# Interface edits in a nanobody against a MerR-type helix-turn-helix protein

The target is an HTH merR-type domain-containing protein from Bacillota, and the sequence used may represent one domain of it.

Target sequence: MLTIREVTELTGIAASTLRYYEKEGLLPHVKRNETGKRLYDDEDLSWIHFVTALRATGMPIAQIQKYVYLYKEGDSTIAERKMMMLHHKKEIEKSIRELYFNLDKINYKLALYDVLESQIERTNIKI

The binder is a nanobody (VHH) that starts as: QVKLEESGGGSVQTGGSLRLTCAASGRPNSLITMGWFRQAPGKEREFVSGIGRSGSRIGYADSVKGRFTISRDNAKNTVDLQMNSLKPEDTAIYYCAALQFYVKDWLPEDFGYWGQGTQVTVSS

This is the structural model for those sequences.
């Protein structure tokens, strides 16, 4: 079992973020010791990384809360949980395509600047 | 990209010892579950030992309990398997495996990352 400080050191995720995840109901199994301090096991670490990935890829908090709720319902919701992940996968794939399209715009601008730098270099070669 | 590299395999006589090391690189901090599997010629890959990241979970196959010890160094991102009292039936290719999630059972189909394997040979 790890303390919140140890989890922060291990994962690089801020303690305030971990408390926020718990407050919003995104971590279903966080335990507390006799003095009320949070203790994290491997299942909690798995949830922390998963929730962080869902947020980083644009899943709204309300959808993550729904996923956790369905998870707590047990095996009867596996199909629903799968459909949520399939939908989110499609959203991620769409975002990747949009990033590639925008990357092409940046590559075009860089190619333009390569040409412009060559023109400046040629005109500034004096001595 | 997560990469797993095994080392420490080789040949020993019955009763000997070997220490395997698995080094994780890429995104090693995302690996919750790590372990060792082995495959003898003509047999299915089988669980040997597994270890969590929090220090609260360690598992061993019945055939290796008391002889093998798994340990994990989160700072070095390594998992070691100390193999003592080796027997000819321990002869196999040993694979390091890892997963970004907690799993209840140590099933090979649940593991997403695999090393290339290291040969362990125990002679009579």
């Amino acid at each position: 079992m790890l303390t919140i400080r140890e989890v922060t050191e291990l994962t690089g995720i801020a303690a305030s973020t971990l408390r926020y995840y718990e407050k919003e109901g995104l971590l279903p199994h966080v335990k507390r010791n006799e003095t009320g301090k949070r203790l994290y096991d491997d299942e909690d670490l798995s949830w922390i990384h998963f929730v962080t990935a869902l947020r980083a890829t644009g899943m709204p908090i309300a959808q993550i809360q729904k996923y956790v709720y369905l998870y707590k319902e047990g095996d009867s919701t596996i199909a629903e949980r799968k459909m949520m992940m399939l939908h989110h996968k499609k959203e991620i794939e769409k975002s990747i395509r949009e990033l590639y399209f925008n990357l092409d715009k940046i590559n075009y601008k860089l190619a333009l600047y390569d040409v412009l730098e060559s023109q400046i270099e040629r005109t500034n070669i004096k001595i | 990209q997560v990469k797993l590299e095994e080392s420490g395999g080789g040949s020993v006589q019955t009763g000997g010892s070997l220490r395997l090391t698995c080094a994780a690189s890429g995104r090693p901090n995302s690996l919750i579950t790590m372990g060792w599997f082995r495959q003898a010629p003509g047999k299915e890959r089988e669980f040997v030992s597994g270890i969590g990241r929090s220090g609260s979970r360690i598992g061993y196959a019945d055939s290796v309990k008391g002889r093998f010890t798994i340990s994990r160094d989160n700072a070095k991102n390594t998992v070691d398997l100390q193999m003592n009292s080796l027997k000819p039936e321990d002869t196999a290719i040993y694979y390091c495996a890892a997963l970004q999630f907690y799993v209840k059972d140590w099933l090979p189909e649940d593991f997403g990352y695999w090393g290339q394997g290291t040969q362990v040979t125990v002679s009579s």

The site comprises the target's helical residues L10, D42, E43, L45, S46, H49 and F50, with L2, Y40 and D41 in loops. It places an acidic stretch beside several hydrophobic side chains. Numbering runs sequentially along each chain and follows no antibody scheme. All structures are computational predictions, and each outcome is calculated from the modelled interface rather than measured.

In the starting nanobody, I32 of CDR1 rests against target D42 and L45. In CDR2, R53 lies against target L10 and L45, S54 meets target L2 and D41, and both hydrogen-bond to target D42. Framework N74 also touches target L10. Y102 of CDR3 covers target D42 and E43 and makes a backbone hydrogen bond to target S46. Each variant is built from, and compared with, the best design so far, called the template.

## The loops around target D42

The first variant combines I32->H in CDR1 with Y102->T in CDR3 and is expected to hurt greatly. Both original side chains lie against target D42, and the variant cannot be placed reliably on the target. Losing aliphatic contact with target L45, or the broad ring over target E43, could be responsible, but the edits are not separated. The starting design remains the template.

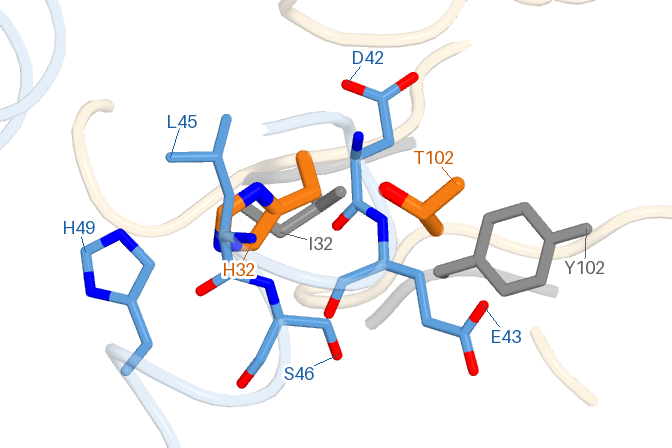
Binder edits Y102->T and I32->H are overlaid on the earlier pose near target D42, E43, L45 and S46, with old side chains gray, new ones orange and target residues blue. The close-ups each come from a single predicted structure, whose polar contacts are dashed; the description keeps to bonds found in a majority of the models.

Pairing G52->T with S54->L in CDR2 is expected to help. Where G52 only grazes target D42, T52 sits against it and forms a hydrogen bond. L54 gives up the serine's side-chain hydrogen bonds but keeps its backbone bond to target D42, and extends its packing from target L2 and D41 to D42 and L45.

Binder S56 also gains backbone and side-chain bonds to target D42, while binder R53 loses target L45 and binder N74 loses target L10. The loop plausibly benefits from a division of labour, with hydroxyls serving the carboxylate and leucine covering the nearby hydrophobic surface. Both edits enter the template.

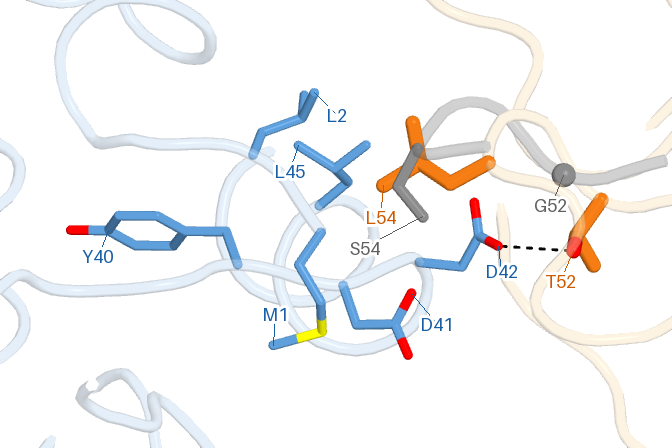
Binder edits S54->L and G52->T are shown with target L2, Y40, D41, D42 and L45.

## Contacts with target L10 and H49

N29->M in CDR1, together with R53->V in CDR2, is expected to hurt. In the template both residues lie against target L10. M29 finds no stable partner, and V53 meets target L45 instead while keeping the backbone bond to target D42. The pose shifts: binder Q100 gains a backbone bond to target H49, and binder Y102 leaves target D42 and E43, trading its bond to S46 for simple packing. Uncovering target L10 and displacing CDR3 may both contribute, and neither edit is kept.

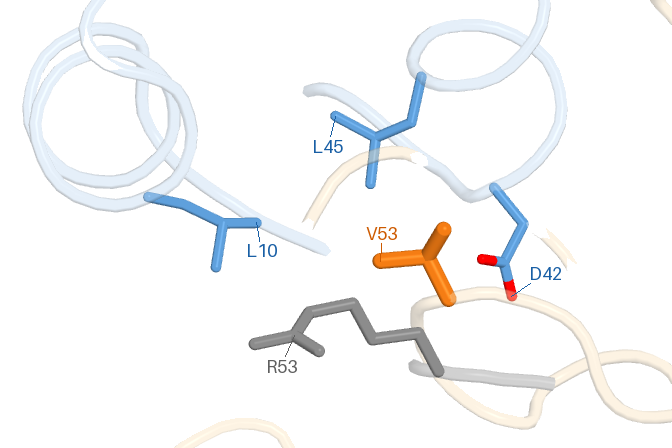
Binder edit R53->V appears beside target L10, D42 and L45.

On its own, S30->G in CDR1 is expected to hurt. Serine and glycine both make only marginal contact with target H49, so the contacts do not explain the difference. Added loop flexibility is one possible cause. The template is unchanged.

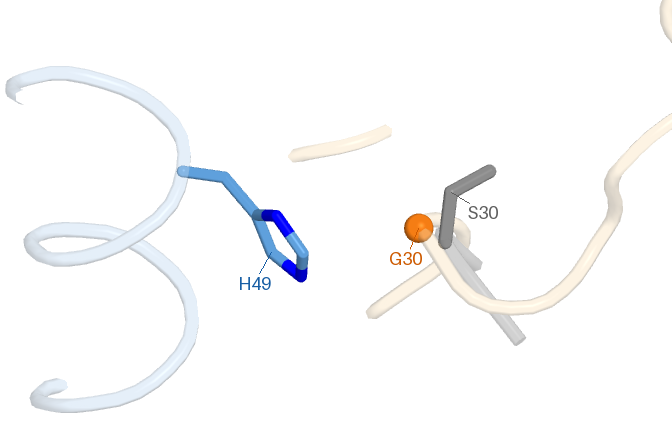
Binder edit S30->G is drawn with target H49.

## CDR2 and CDR3 along the acidic stretch

The single CDR2 edit L54->T is expected to hurt. Threonine retains contact with target L2 and D42, including the backbone bond, and adds a side-chain hydrogen bond to D42. However, it no longer reaches target D41 or L45. Elsewhere, binder S56 loses its backbone bond to target D42 and binder N29 gains one to target H49. The new polar contacts apparently do not make up for leucine's wider nonpolar coverage, and L54 stays.

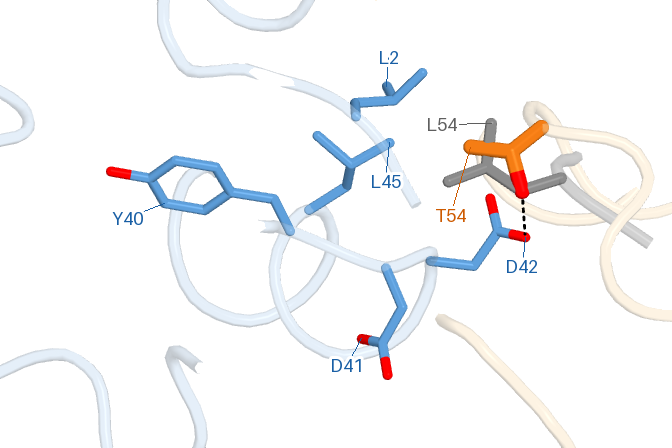
Binder edit L54->T is shown among target L2, Y40, D41, D42 and L45.

A variant spanning all three CDRs, with N29->F, T52->E, L54->Y and F101->L, is expected to hurt severely. In the template, N29 meets target L10, T52 and L54 engage target D42, and F101 rests on target F50. No dependable pose emerges after the edits. Glutamate at binder position 52 would put a negative charge beside target D42, and tyrosine may crowd the space that leucine fills, although no single edit can be blamed. The set is discarded.

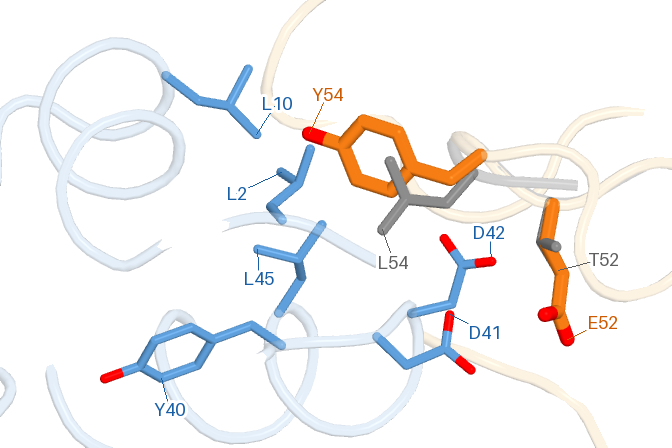
Binder edits L54->Y and T52->E are superimposed on the earlier pose with target L2, L10, D41, D42 and L45.

Y102->D, alone in CDR3, is expected to hurt greatly. Tyrosine lies across target D42 and E43 with its backbone bonded to target S46, whereas the aspartate variant has no reliable placement. A likely reason is that a short carboxylate both removes packing surface and repels the acidic pair. The template keeps Y102.

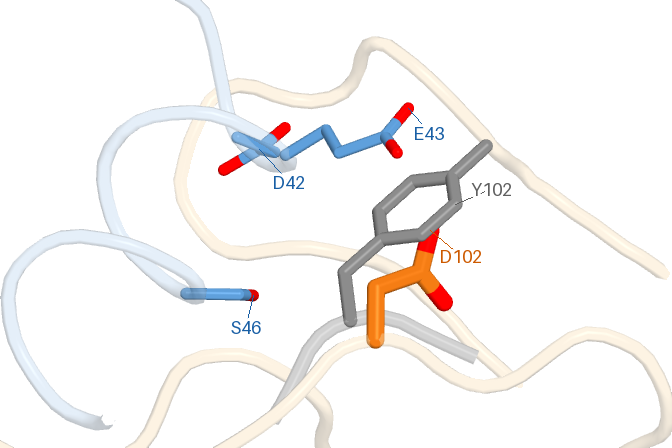
Binder edit Y102->D is shown with target D42, E43 and S46.

In CDR2, R53->G is expected to hurt by a wide margin. Arginine contacts target L10 and bonds to target D42 through its backbone, and without it the nanobody's position becomes uncertain. Glycine could in principle make the same backbone bond, which suggests that a side chain is needed here to supply packing or restrain the loop. The edit is not retained.

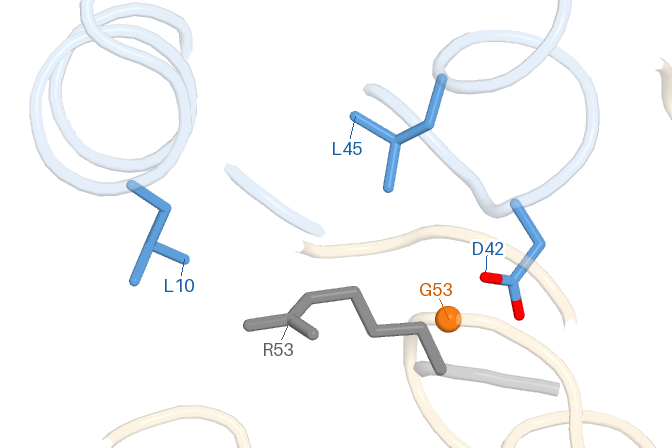
Binder edit R53->G is drawn beside target L10, D42 and L45.

Combining L54->N with Y102->D is expected to hurt badly. The edits replace the leucine against target L2 and L45 with a polar amide and again put an acid beside target D42 and E43, leaving no trustworthy pose. Because Y102->D has that effect alone, the variant says little about asparagine at binder position 54. The template stands.

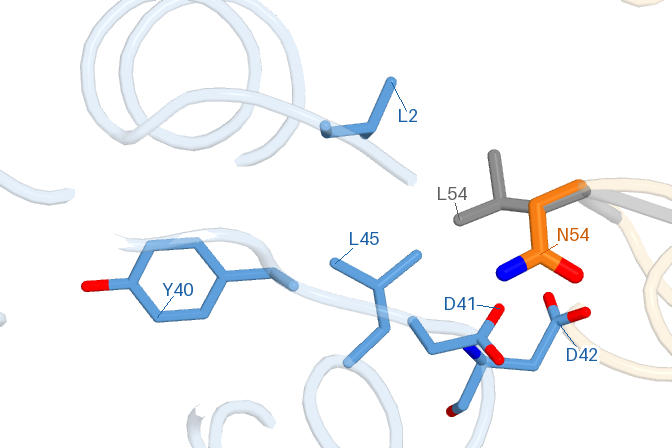
Binder edit L54->N is laid onto the earlier pose near target L2, Y40, D41, D42 and L45.

## CDR1 and CDR2 from target D42 to H49

S30->G in CDR1, joined by R53->K, R57->K and I58->T in CDR2, is expected to help. The contacts change very little. K53 preserves arginine's packing against target L10 and its backbone bond to target D42, and G30 still only brushes target H49. K57 comes into faint contact with target D42, where R57 has no steady partner, and binder position 58 makes no lasting contact in either form.

These differences do not account for the gain. Since S30->G is unfavorable alone, the benefit probably comes from the CDR2 edits or from the combination. All four enter the template.

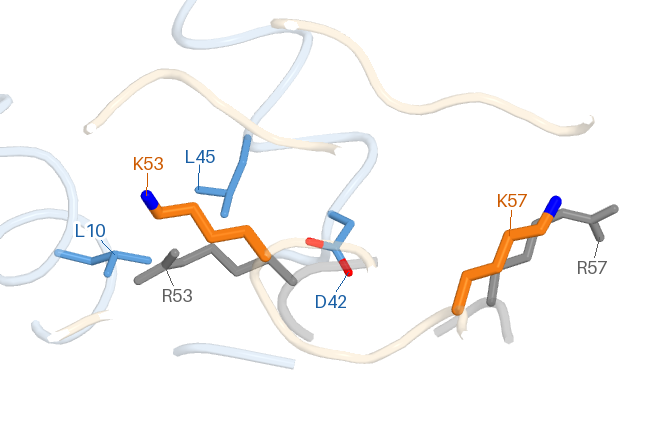
Binder edits R53->K and R57->K appear with target L10, D42 and L45.

Together, N29->G, T52->R, L54->G and F101->G are expected to hurt severely. In this template N29 bonds to the backbone of target T11, T52 bonds to target D42, L54 covers target L2 and L45, and F101 meets target F50. The variant yields no credible pose. The glycines remove contacting side chains and may loosen the loops, while arginine may be too large for position 52 despite its complementary charge. These effects cannot be separated, and none of the edits is kept.

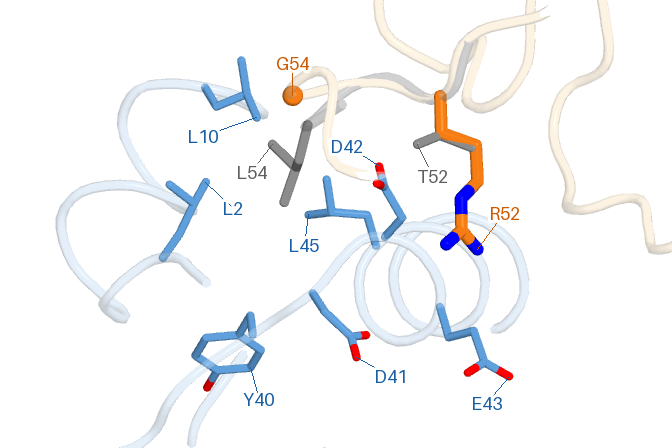
Binder edits L54->G and T52->R are overlaid on the earlier pose with target L2, D41, D42, E43 and L45.

The CDR1 edit G30->E is expected to help. Glycine scarcely reaches target H49, whereas glutamate packs against it. The longer side chain seems to close a gap, and its carboxylate may suit the polar imidazole, although no hydrogen bond or salt bridge is evident. E30 is carried forward.

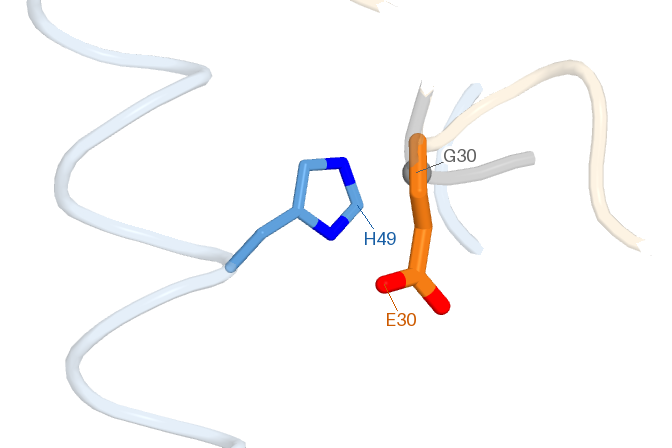
Binder edit G30->E is shown beside target H49.

## The target's leucines and neighbouring acids

With K53->E and L54->H in CDR2, the change is expected to hurt greatly. The template residues cover target L10, L2 and L45 and both bond to target D42 through the backbone, but the variant cannot be positioned with confidence. Reversing a charge near target D42 and putting a polar ring against the leucines are both plausible causes. The template retains K53 and L54.

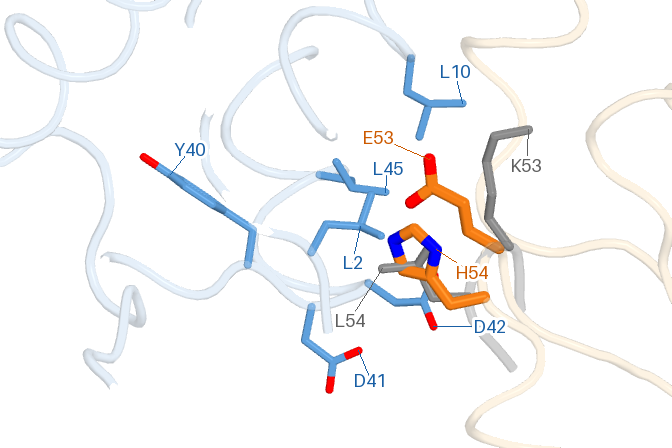
Binder edits L54->H and K53->E are superimposed on the earlier pose near target L2, L10, D41, D42 and L45.

K53->Y in CDR2 with Y102->K in CDR3 is expected to make little difference. Y53 keeps the contact with target L10 and the backbone bond to target D42. K102 likewise reproduces the packing on target D42 and E43 and the backbone bond to target S46. Both positions appear to accept either a long chain or a tyrosine ring, though opposing effects could be cancelling. The template is left as it is.

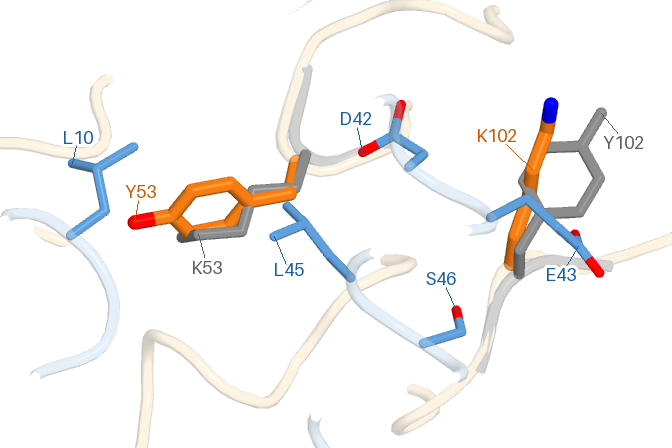
Binder edits Y102->K and K53->Y are drawn with target L10, D42, E43, L45 and S46.

The CDR2 pair K53->H and L54->S is expected to hurt substantially. H53 maintains lysine's contacts and adds target L45. S54 keeps the backbone bond to target D42 and adds a side-chain bond, but loses the packing against target L2, D41, D42 and L45. Binder S56 also loses its backbone bond to target D42. The resemblance to L54->T points to the loss of leucine, though histidine may contribute. Neither edit is adopted.

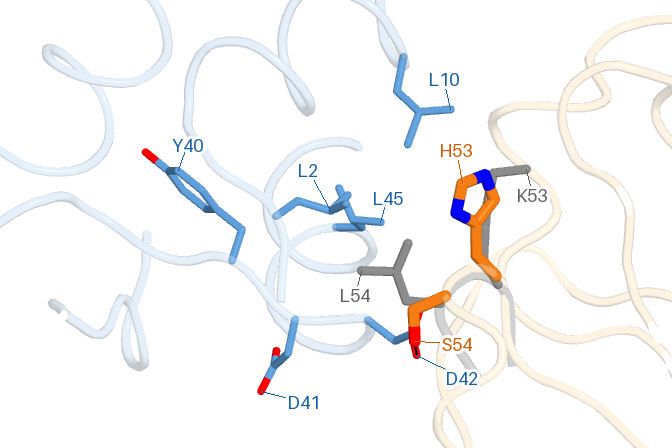
Binder edits L54->S and K53->H are shown with target L2, L10, D41, D42 and L45.

## The whole interface

The best design carries S30->E, G52->T, R53->K, S54->L, R57->K and I58->T relative to the start. Together these edits are expected to help greatly, and the interface is predicted with moderate confidence.

Final sequence: QVKLEESGGGSVQTGGSLRLTCAASGRPNELITMGWFRQAPGKEREFVSGITKLGSKTGYADSVKGRFTISRDNAKNTVDLQMNSLKPEDTAIYYCAALQFYVKDWLPEDFGYWGQGTQVTVSS

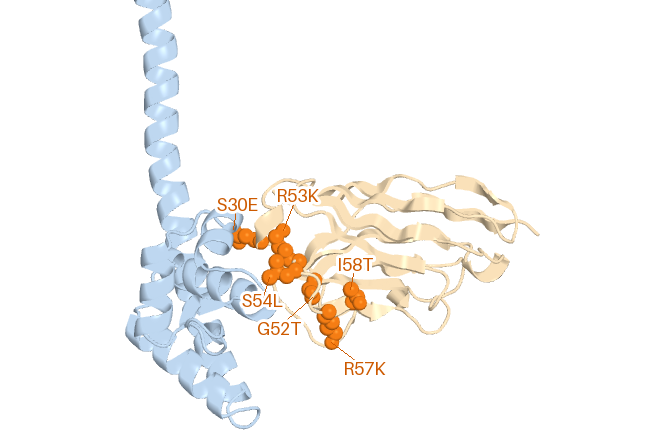
The final complex is shown with the target pale blue, the binder pale orange and the side chains that differ from the start as orange spheres.

The predictions favor a binder that surrounds target D42 with hydrogen bonds while covering the adjacent leucines. CDR2 does most of this, through small hydroxyl side chains at T52 and S56 and the backbone of positions 53, 54 and 56. Leucine is the preferred residue among those tried at binder position 54, where it spans target L2 and L45. Position 53 suits a side chain long enough to reach target L10, such as lysine, arginine or possibly tyrosine.

Around this centre, the favored binder places glutamate at position 30 against target H49, and tyrosine or possibly lysine at 102 over target D42 and E43. It also retains N29 near target L10, I32 against target L45 and S46, and F101 on target F50, although none of these is tested alone.

The predictions argue against glycine at binder position 53, aspartate at 102, and trading leucine's packing at 54 for a small polar side chain. Acids at 52 and 53 also look unfavorable, though only in combined edits, probably because they sit close to the target's own carboxylates.